# Swapping side chains in a nanobody against a helix-turn-helix protein

The target is a helix-turn-helix domain protein from Acidobacteriaceae: MNLSSVGIPSNTNGQDASVNQSYSLPRDISSRFGRRLRELRQSRNLTQLAMAEQFGIDRSFISDVECGRKSISLPTLEVMALGFKLSLSDILRGI

The starting binder is a nanobody: DVQLQASGGGSVQAGGSLRLSCVASQNISDFLAMGWYRQVPGSQRERVALINPASEKYAGSVEGRFTISRDNAKNSIYLQMNNLKPEDSAVYYCRAADRRFYWGQGTQVTVSS

The predicted pose of the binder on its target:
Amino acid sequence: MNLSSVGIPSNTNGQDASVNQSYSLPRDISSRFGRRLRELRQSRNLTQLAMAEQFGIDRSFISDVECGRKSISLPTLEVMALGFKLSLSDILRGI
Amino acid sequence: DVQLQASGGGSVQAGGSLRLSCVASQNISDFLAMGWYRQVPGSQRERVALINPASEKYAGSVEGRFTISRDNAKNSIYLQMNNLKPEDSAVYYCRAADRRFYWGQGTQVTVSS
Repeated sequence: MNLSSVGIPSNTNGQDASVNQSYSLPRDISSRFGRRLRELRQSRNLTQLAMAEQFGIDRSFISDVECGRKSISLPTLEVMALGFKLSLSDILRGI
Repeated sequence: DVQLQASGGGSVQAGGSLRLSCVASQNISDFLAMGWYRQVPGSQRERVALINPASEKYAGSVEGRFTISRDNAKNSIYLQMNNLKPEDSAVYYCRAADRRFYWGQGTQVTVSS
């Protein structure tokens, strides 16, 4: 009996992963950043008014950004990162 | 520990100009926001102008007439006040902010009609 070992295809690359292909991007980056901003502010026990006074940003702008109604410029993002003592990558983490 | 020294107040007639200065005892790049406030007797301090690295903000009553600026090399902020009105008469205070607020002594501005 000739049994020839057929080369086994190397299909067991570590894909099994149950590769999660069902993610969906949130529809609105402004809403995602707004949630992150609110979390950062609240974790430091800051009201919107206190943050506005300490960072030199209008309170209404903070409210609009947190609610996803306005986008944020890079210079303003840097002011927020400085005020929270975070890097730019950290302030954007998880969005 | 942080000292802010405001100066440049005085008396002017309506329509005149003054420039206020505020010198900090330490490097003002250590503060995120700095600003000017004013107070008339019997009232709360009113925010006049704020400056941070991204922008300048003004009270509506002074917008277009006042300009805040920052000079890191001189550890100073300034308030250029143009077209002054009698209702601008007040004691003006500078403020620096990080996690705390630091106030300067006031400088009197008096605008006669």

The site includes target R44, the stretch from E53 to D58, and a largely hydrophobic helix face running from P75 to F84, followed by K85. The nanobody meets it with all three CDR loops and part of its framework.

Numbering is sequential along each chain and follows no antibody scheme. Residues belong to the binder unless marked as the target's. Every structure and every effect on binding here is inferred by computation, and none is measured. Each round makes one or more swaps in the running best, which is replaced only when a variant improves on it.

## Round 1: L50Y, P53L and D98L

In CDR2, L50 rests on target G56 and P53 on target V79, while D98 in CDR3 grazes target Q54. What happens with a tyrosine and two leucines in their places?

Prediction: The variant is a poorer predicted binder. It has no reliable docked position, and the loss cannot be assigned to any one swap.

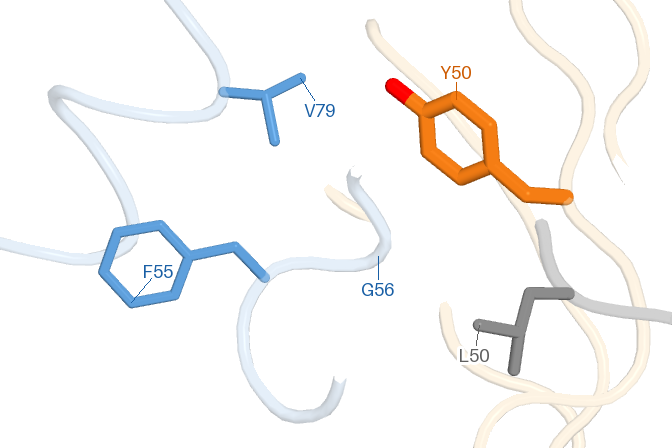
L50Y near target F55, G56 and V79, with the old side chain in gray, the new one in orange and target residues in blue. These views use one predicted model apiece and draw its polar contacts as dashes; the description keeps to bonds found in a majority of the models.

## Round 2: A54L

A54 in CDR2 sits against target P75. How does a larger hydrophobic side chain fare here?

Prediction: Leucine makes a poorer predicted binder, with no dependable placement on the target. There may be too little room beside the helix.

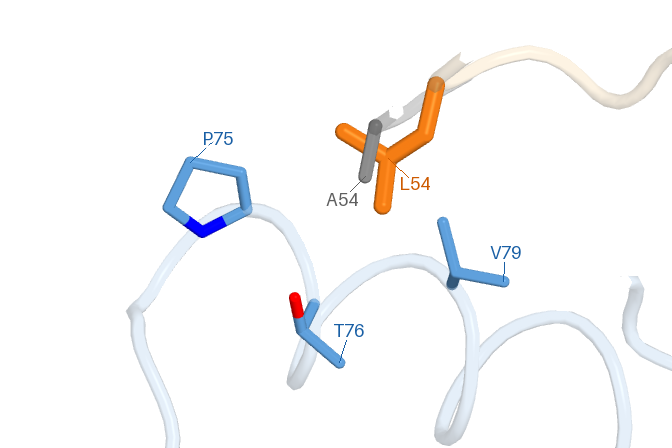
A54L beside target P75, T76 and V79.

## Round 3: L32R

L32 in CDR1 lies on target F55, V79 and L82. What does arginine do in this spot?

Prediction: The result is a poorer predicted binder whose docking is uncertain. A long, charged side chain probably fits this hydrophobic patch badly.

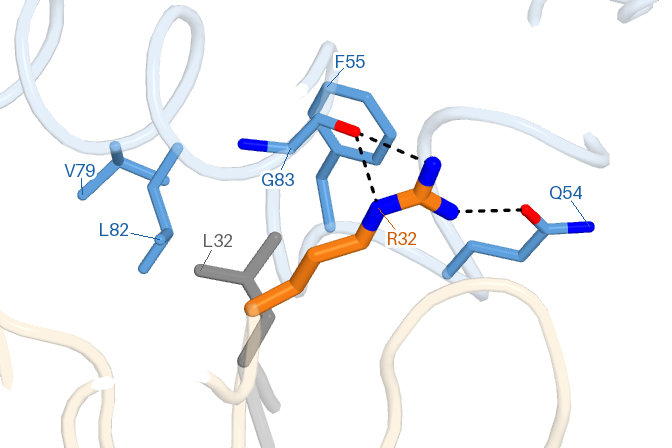
L32R with target F55, V79 and L82.

## Round 4: R95K

R95 in CDR3 forms a salt bridge with target E53 and a hydrogen bond to its backbone. Does it matter which residue supplies the positive charge?

Prediction: Lysine gives a comparable predicted binder, so the starting design stays. K95 only brushes target E53, suggesting that arginine's exact bonds are dispensable while the charge remains.

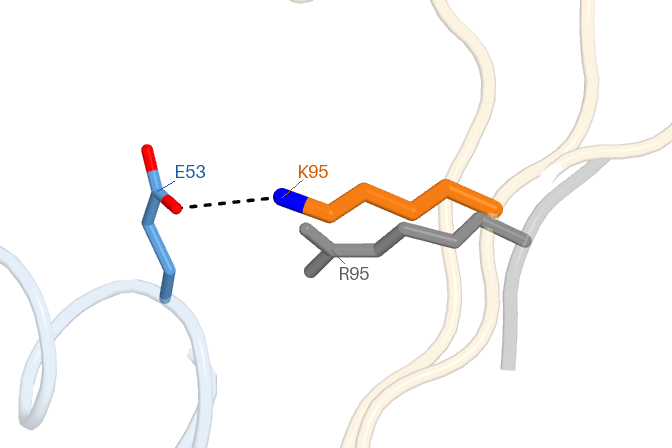
R95K beside target E53.

## Round 5: P53D

P53 leans on target V79. What follows when it becomes aspartate?

Prediction: This is a poorer predicted binder, without a well-defined bound arrangement. A negative charge may be unwelcome beside the target's nonpolar V79 and acidic E78.

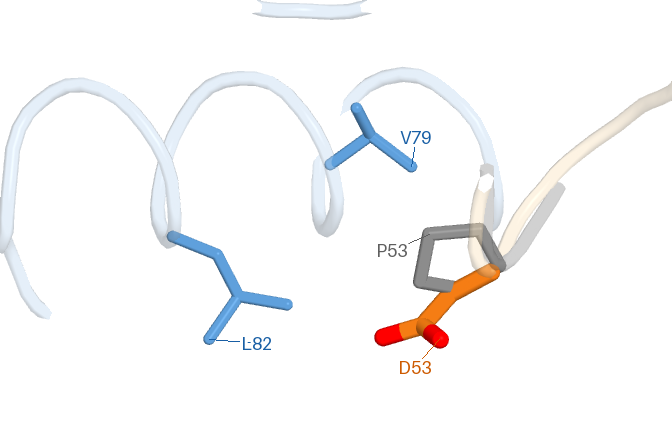
P53D overlaid on the earlier design's pose, near target V79 and L82.

## Round 6: L32F

L32 contacts three hydrophobic residues, target F55, V79 and L82. How does an aromatic ring compare?

Prediction: Phenylalanine yields a poorer predicted binder that cannot be placed with confidence. Since both nonpolar and charged replacements lose, bulk is a plausible shared cause.

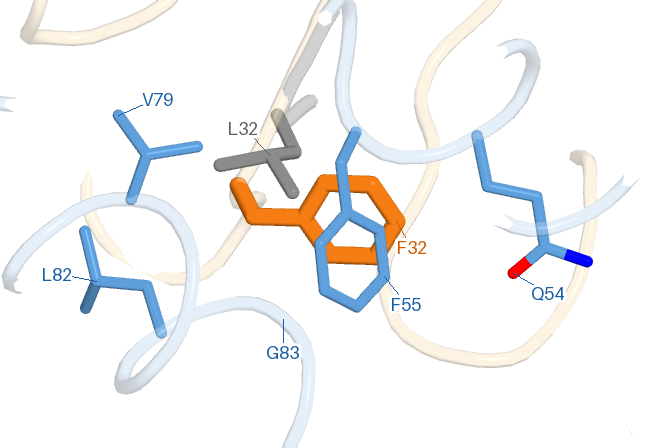
L32F among target F55, V79 and L82.

## Round 7: R95E

R95 pairs with target E53 and bonds to its backbone. What comes of reversing the charge?

Prediction: The design becomes a far poorer predicted binder, with no trustworthy docking. Given that lysine is tolerated, repulsion between the two glutamates is the likely reason.

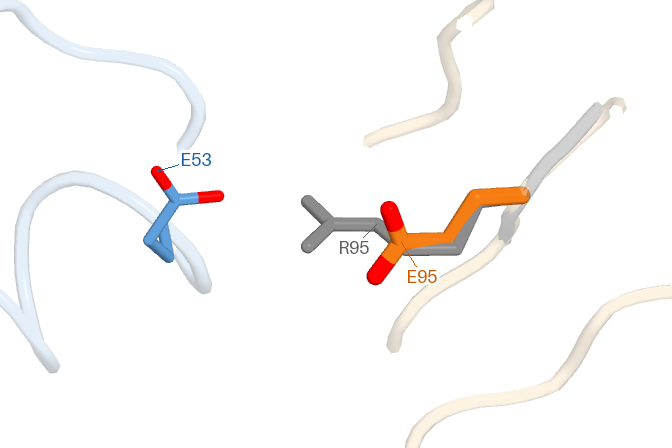
R95E overlaid on the earlier design's pose, beside target E53.

## Round 8: L32I

Isoleucine matches leucine in size but branches closer to the backbone. What does that change where L32 meets target F55, V79 and L82?

Prediction: As a predicted binder it is about equal, and the swap is not kept. I32 touches target Q54, F55, L82 and G83, and A54 gains target T76. The same volume seems to rearrange contacts without net benefit.

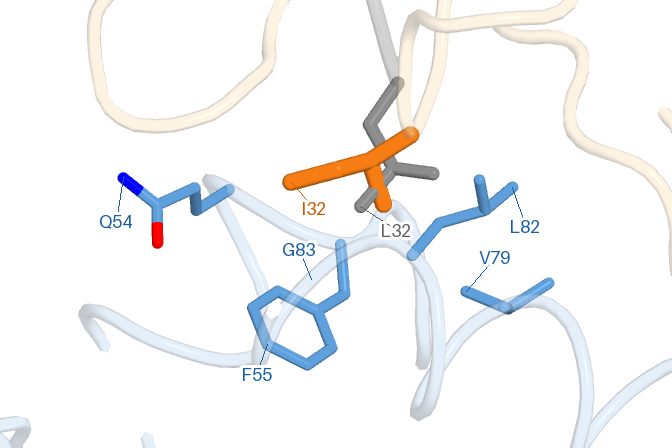
L32I with target Q54, F55, L82 and G83.

## Round 9: L32A

Alanine trims L32, the partner of target F55, V79 and L82, to a methyl group. Which way does the design move?

Prediction: It is a far better predicted binder and becomes the running best. A32 keeps only target L82, but K57 now reaches target G56, and D98 gains a backbone hydrogen bond to target Q54 and contact with target K85. F101 loses target E53. A small residue at position 32 probably lets the other loops settle closer.

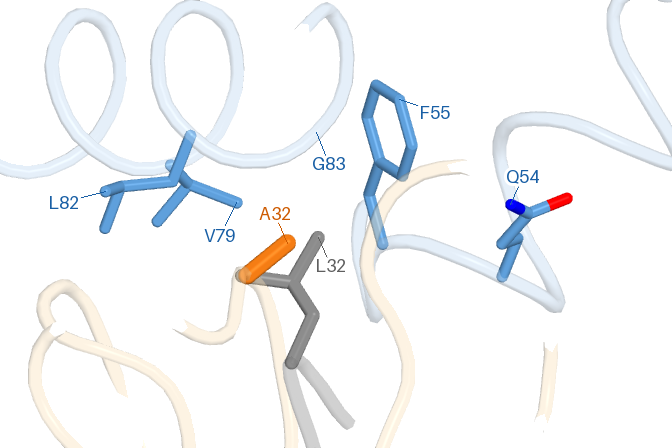
L32A facing target F55, V79 and L82.

## Round 10: P53R

In the new running best, P53 touches target E78 and V79. What does a positive side chain bring?

Prediction: Arginine produces a far poorer predicted binder. R53 forms a salt bridge with target E78 and trades target V79 for L82, while A32 gains target F55 and K57 leaves target G56. The new bridge apparently does not repay the altered fit.

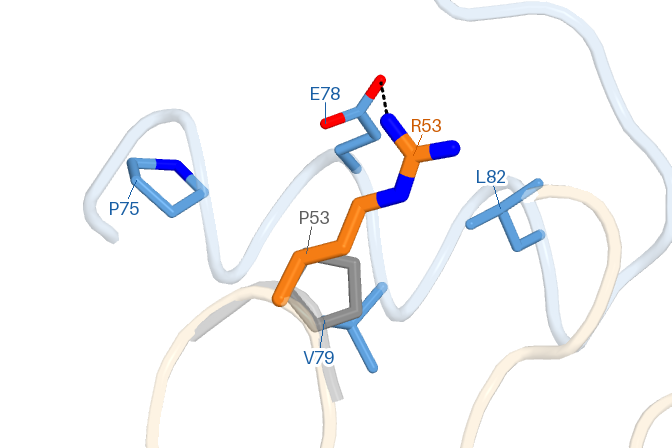
P53R near target E78, V79 and L82.

## Round 11: D30V, D98T and R100I

D30 in CDR1 skims target L82, and R100 in CDR3 skims target Q54. D98 has a backbone hydrogen bond to target Q54 and a salt bridge with target K85. What if all three lose their charges?

Prediction: Together the swaps give a poorer predicted binder. V30 remains peripheral, T98 loses both bonds, and I100 has no lasting contact. K57 also leaves target G56, and R99 loses its bond to target Q54 and its packing with target F84. The missing salt bridge may contribute, but this round does not isolate it.

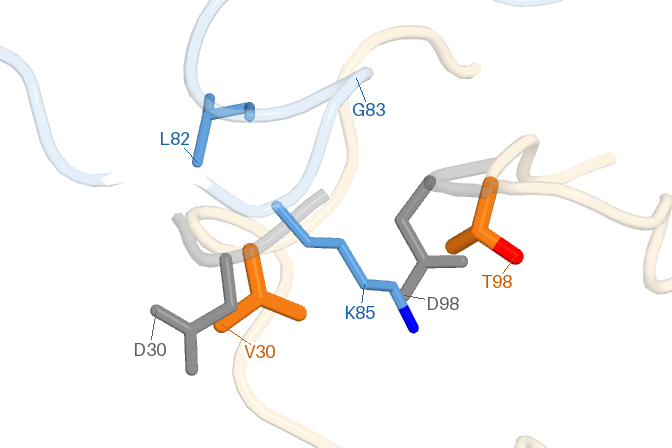
D98T and D30V with target L82, G83 and K85.

## Round 12: R99S

R99 in CDR3 lies against target F84 and K85, bonds through its backbone to target Q54, and sits near target R44. How does serine compare?

Prediction: A better predicted binder results, and R99S joins L32A in the running best. S99 keeps the bond to target Q54 and adds a backbone-to-backbone hydrogen bond with target G83. Removing a positive charge near target R44 probably relieves repulsion.

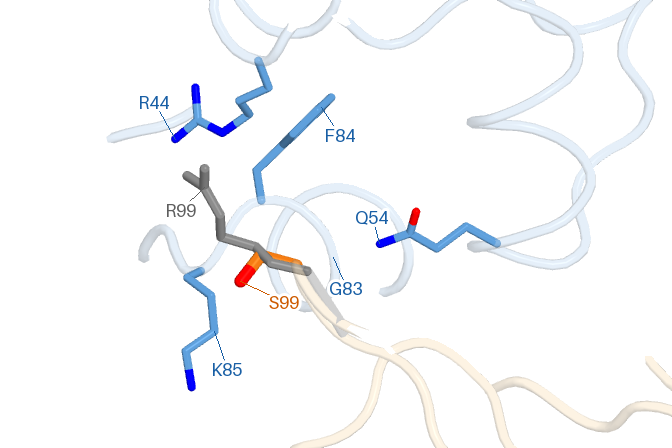
R99S with target R44, Q54, G83, F84 and K85.

## Round 13: A97R

A97 in CDR3 makes only glancing contact with target Q54. What happens with the longer reach of arginine?

Prediction: The variant is a far poorer predicted binder and finds no convincing position. The loop may lack room for so large a charged group.

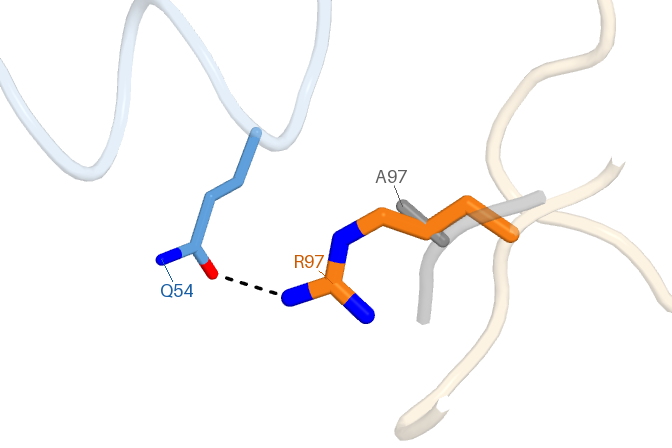
A97R beside target Q54.

## Round 14: D98A

D98 pairs with target K85 through its side chain and bonds to target Q54 through its backbone. What does alanine change?

Prediction: It makes a far poorer predicted binder. The bond to target Q54 survives, but the salt bridge goes, as do the Y37 hydrogen bond and R95 salt bridge to target E53 and the S99 bond to target G83. Aspartate seems to anchor the wider interface.

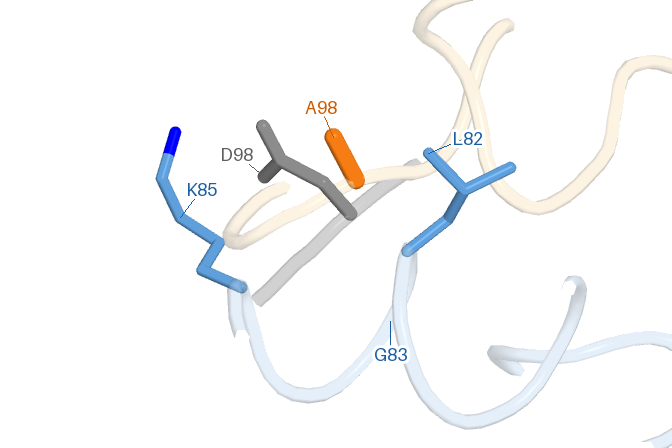
D98A near target L82, G83 and K85.

## Round 15: D98G

Glycine allows more backbone freedom. How does it fare in place of D98, which holds target Q54 and K85?

Prediction: This too is a far poorer predicted binder. G98 hardly reaches either partner, K57 leaves target G56, and S99 loses its bond to target G83. Flexibility appears to be no substitute for the acidic side chain.

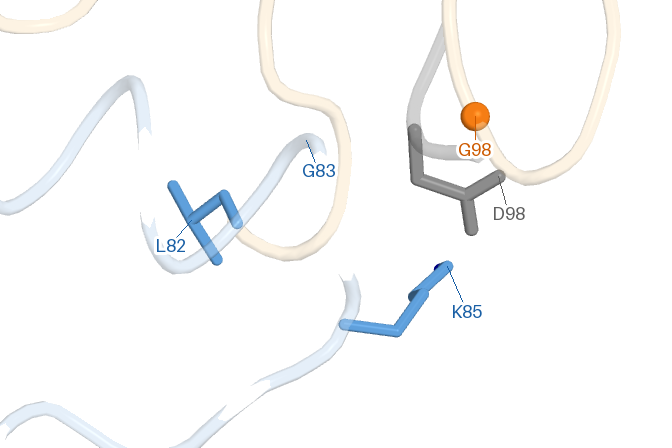
D98G near target L82, G83 and K85.

## Round 16: P53R, A97S and R100G

P53 rests on target V79, while A97 and R100 lightly touch target Q54. What is the combined effect of arginine, serine and glycine?

Prediction: The combination is a poorer predicted binder. R53 bridges to target E78 and touches target L82, and S97 bonds to the backbone of target Q54. A32, R47 and K57 gain contacts with target F55, E53 and I57, respectively. These gains do not explain the loss.

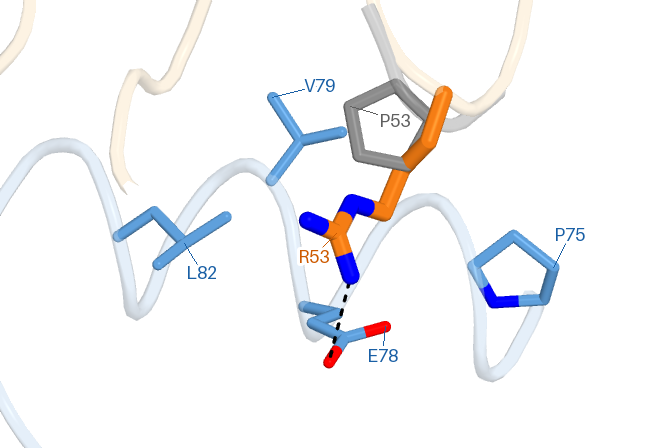
P53R with target P75, E78, V79 and L82.

## Round 17: P53R

P53 contacts target V79 in a running best that now carries S99. What does arginine alone do in this setting?

Prediction: It gives a similar predicted binder, so proline stays. R53 again bridges to target E78 without benefit. The contrast with round 10 suggests that a swap's cost depends on the rest of the binder, here position 99.

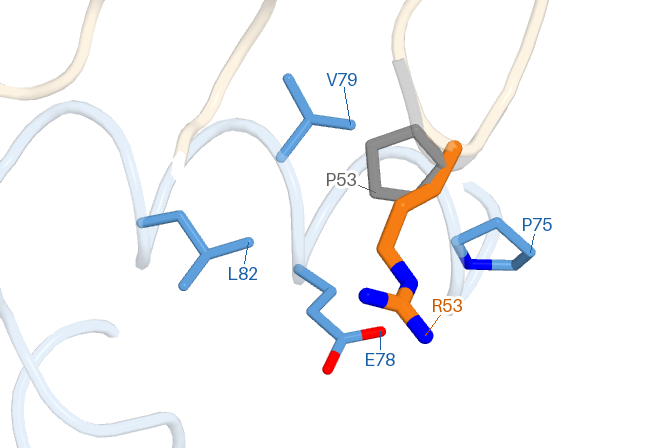
P53R beside target E78 and V79.

## Round 18: M34L, A97S and F101I

M34 in CDR1 has no consistent target contact. In CDR3, A97 grazes target Q54 and F101 lies against it. Where do leucine, serine and isoleucine take the design?

Prediction: They make a better predicted binder, and all three enter the running best. L34 stays out of contact, I101 retains target Q54, and S97 rests on that glutamine and bonds to its backbone. A32, D98 and S99 gain target F55, G83 and R44, respectively. The serine hydroxyl may help, but it also appears in the losing round 16, and no swap is isolated.

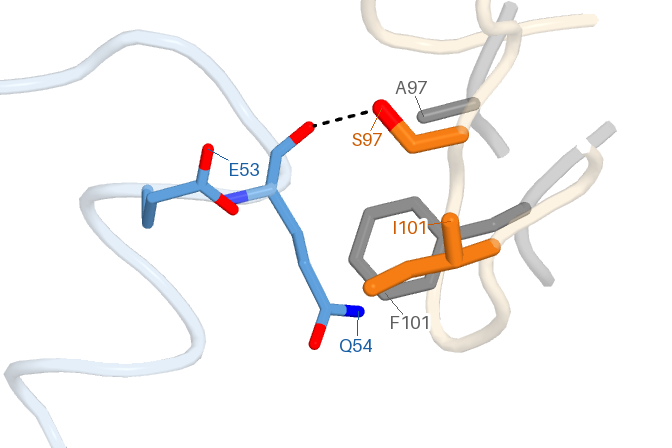
F101I and A97S with target E53 and Q54.

## Round 19: N52F

N52 in CDR2 forms hydrogen bonds to the backbone of target F55 and G56 and touches target V79. What does a ring do in place of its amide?

Prediction: Phenylalanine leaves a far poorer predicted binder. F52 touches target G56 and V79 but cannot make those bonds. Despite a few gains elsewhere, A32 and A33 lose target F55, and Y37 loses its bond to target E53. The target backbone here probably needs a polar partner.

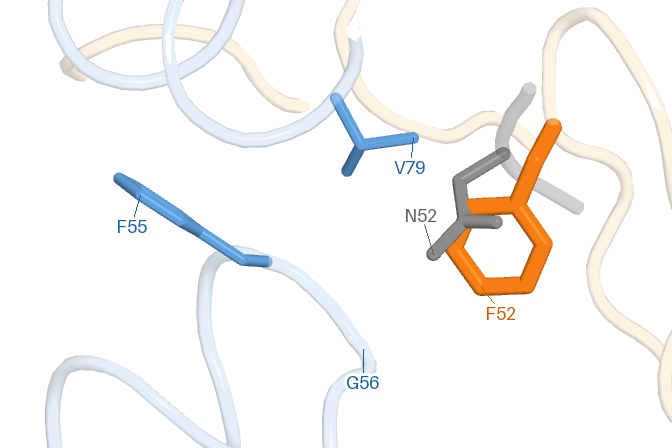
N52F with target F55, G56 and V79.

## The overall best design

The best design carries L32A, M34L, A97S, R99S and F101I. It is a far better predicted binder than the start, with a confidently modelled interface.

Its sequence is: DVQLQASGGGSVQAGGSLRLSCVASQNISDFAALGWYRQVPGSQRERVALINPASEKYAGSVEGRFTISRDNAKNSIYLQMNNLKPEDSAVYYCRASDSRIYWGQGTQVTVSS

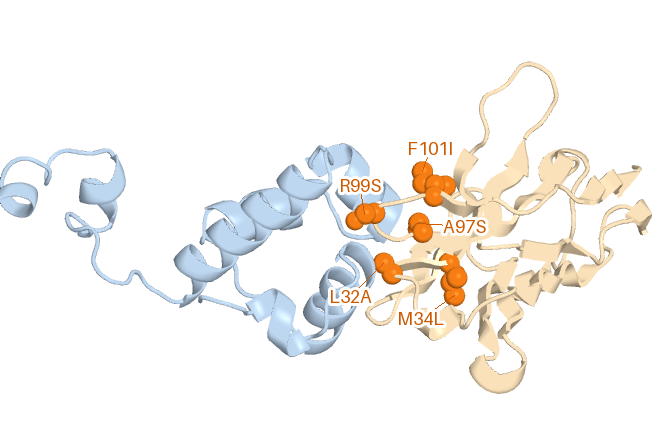
The whole final complex, with the target in pale blue, the binder in pale orange and side chains that differ from the start as orange spheres.

## What this target wants from a binder

The predictions favor compact side chains around a few polar anchors. Those anchors are the amide of N52 on the backbone of target F55 and G56, the acidic D98 beside target K85, and a positive residue at 95 facing target E53, which also receives a hydrogen bond from Y37.

Alanine is favored at 32 over target F55 and L82, while P53 and A54 cover target V79 and P75. Serine suits 99, near target R44 and G83. S97 and I101 meet target Q54, though their support comes only as a set with L34.

The predictions argue against added bulk at 32, 54 and 97, negative charge at 53 or 95, arginine at 99, and removal of the polar side chains at 52 and 98. An extra salt bridge from 53 to target E78 brings no predicted gain. On this surface, how the loops fit together appears to matter more than how much any one side chain touches.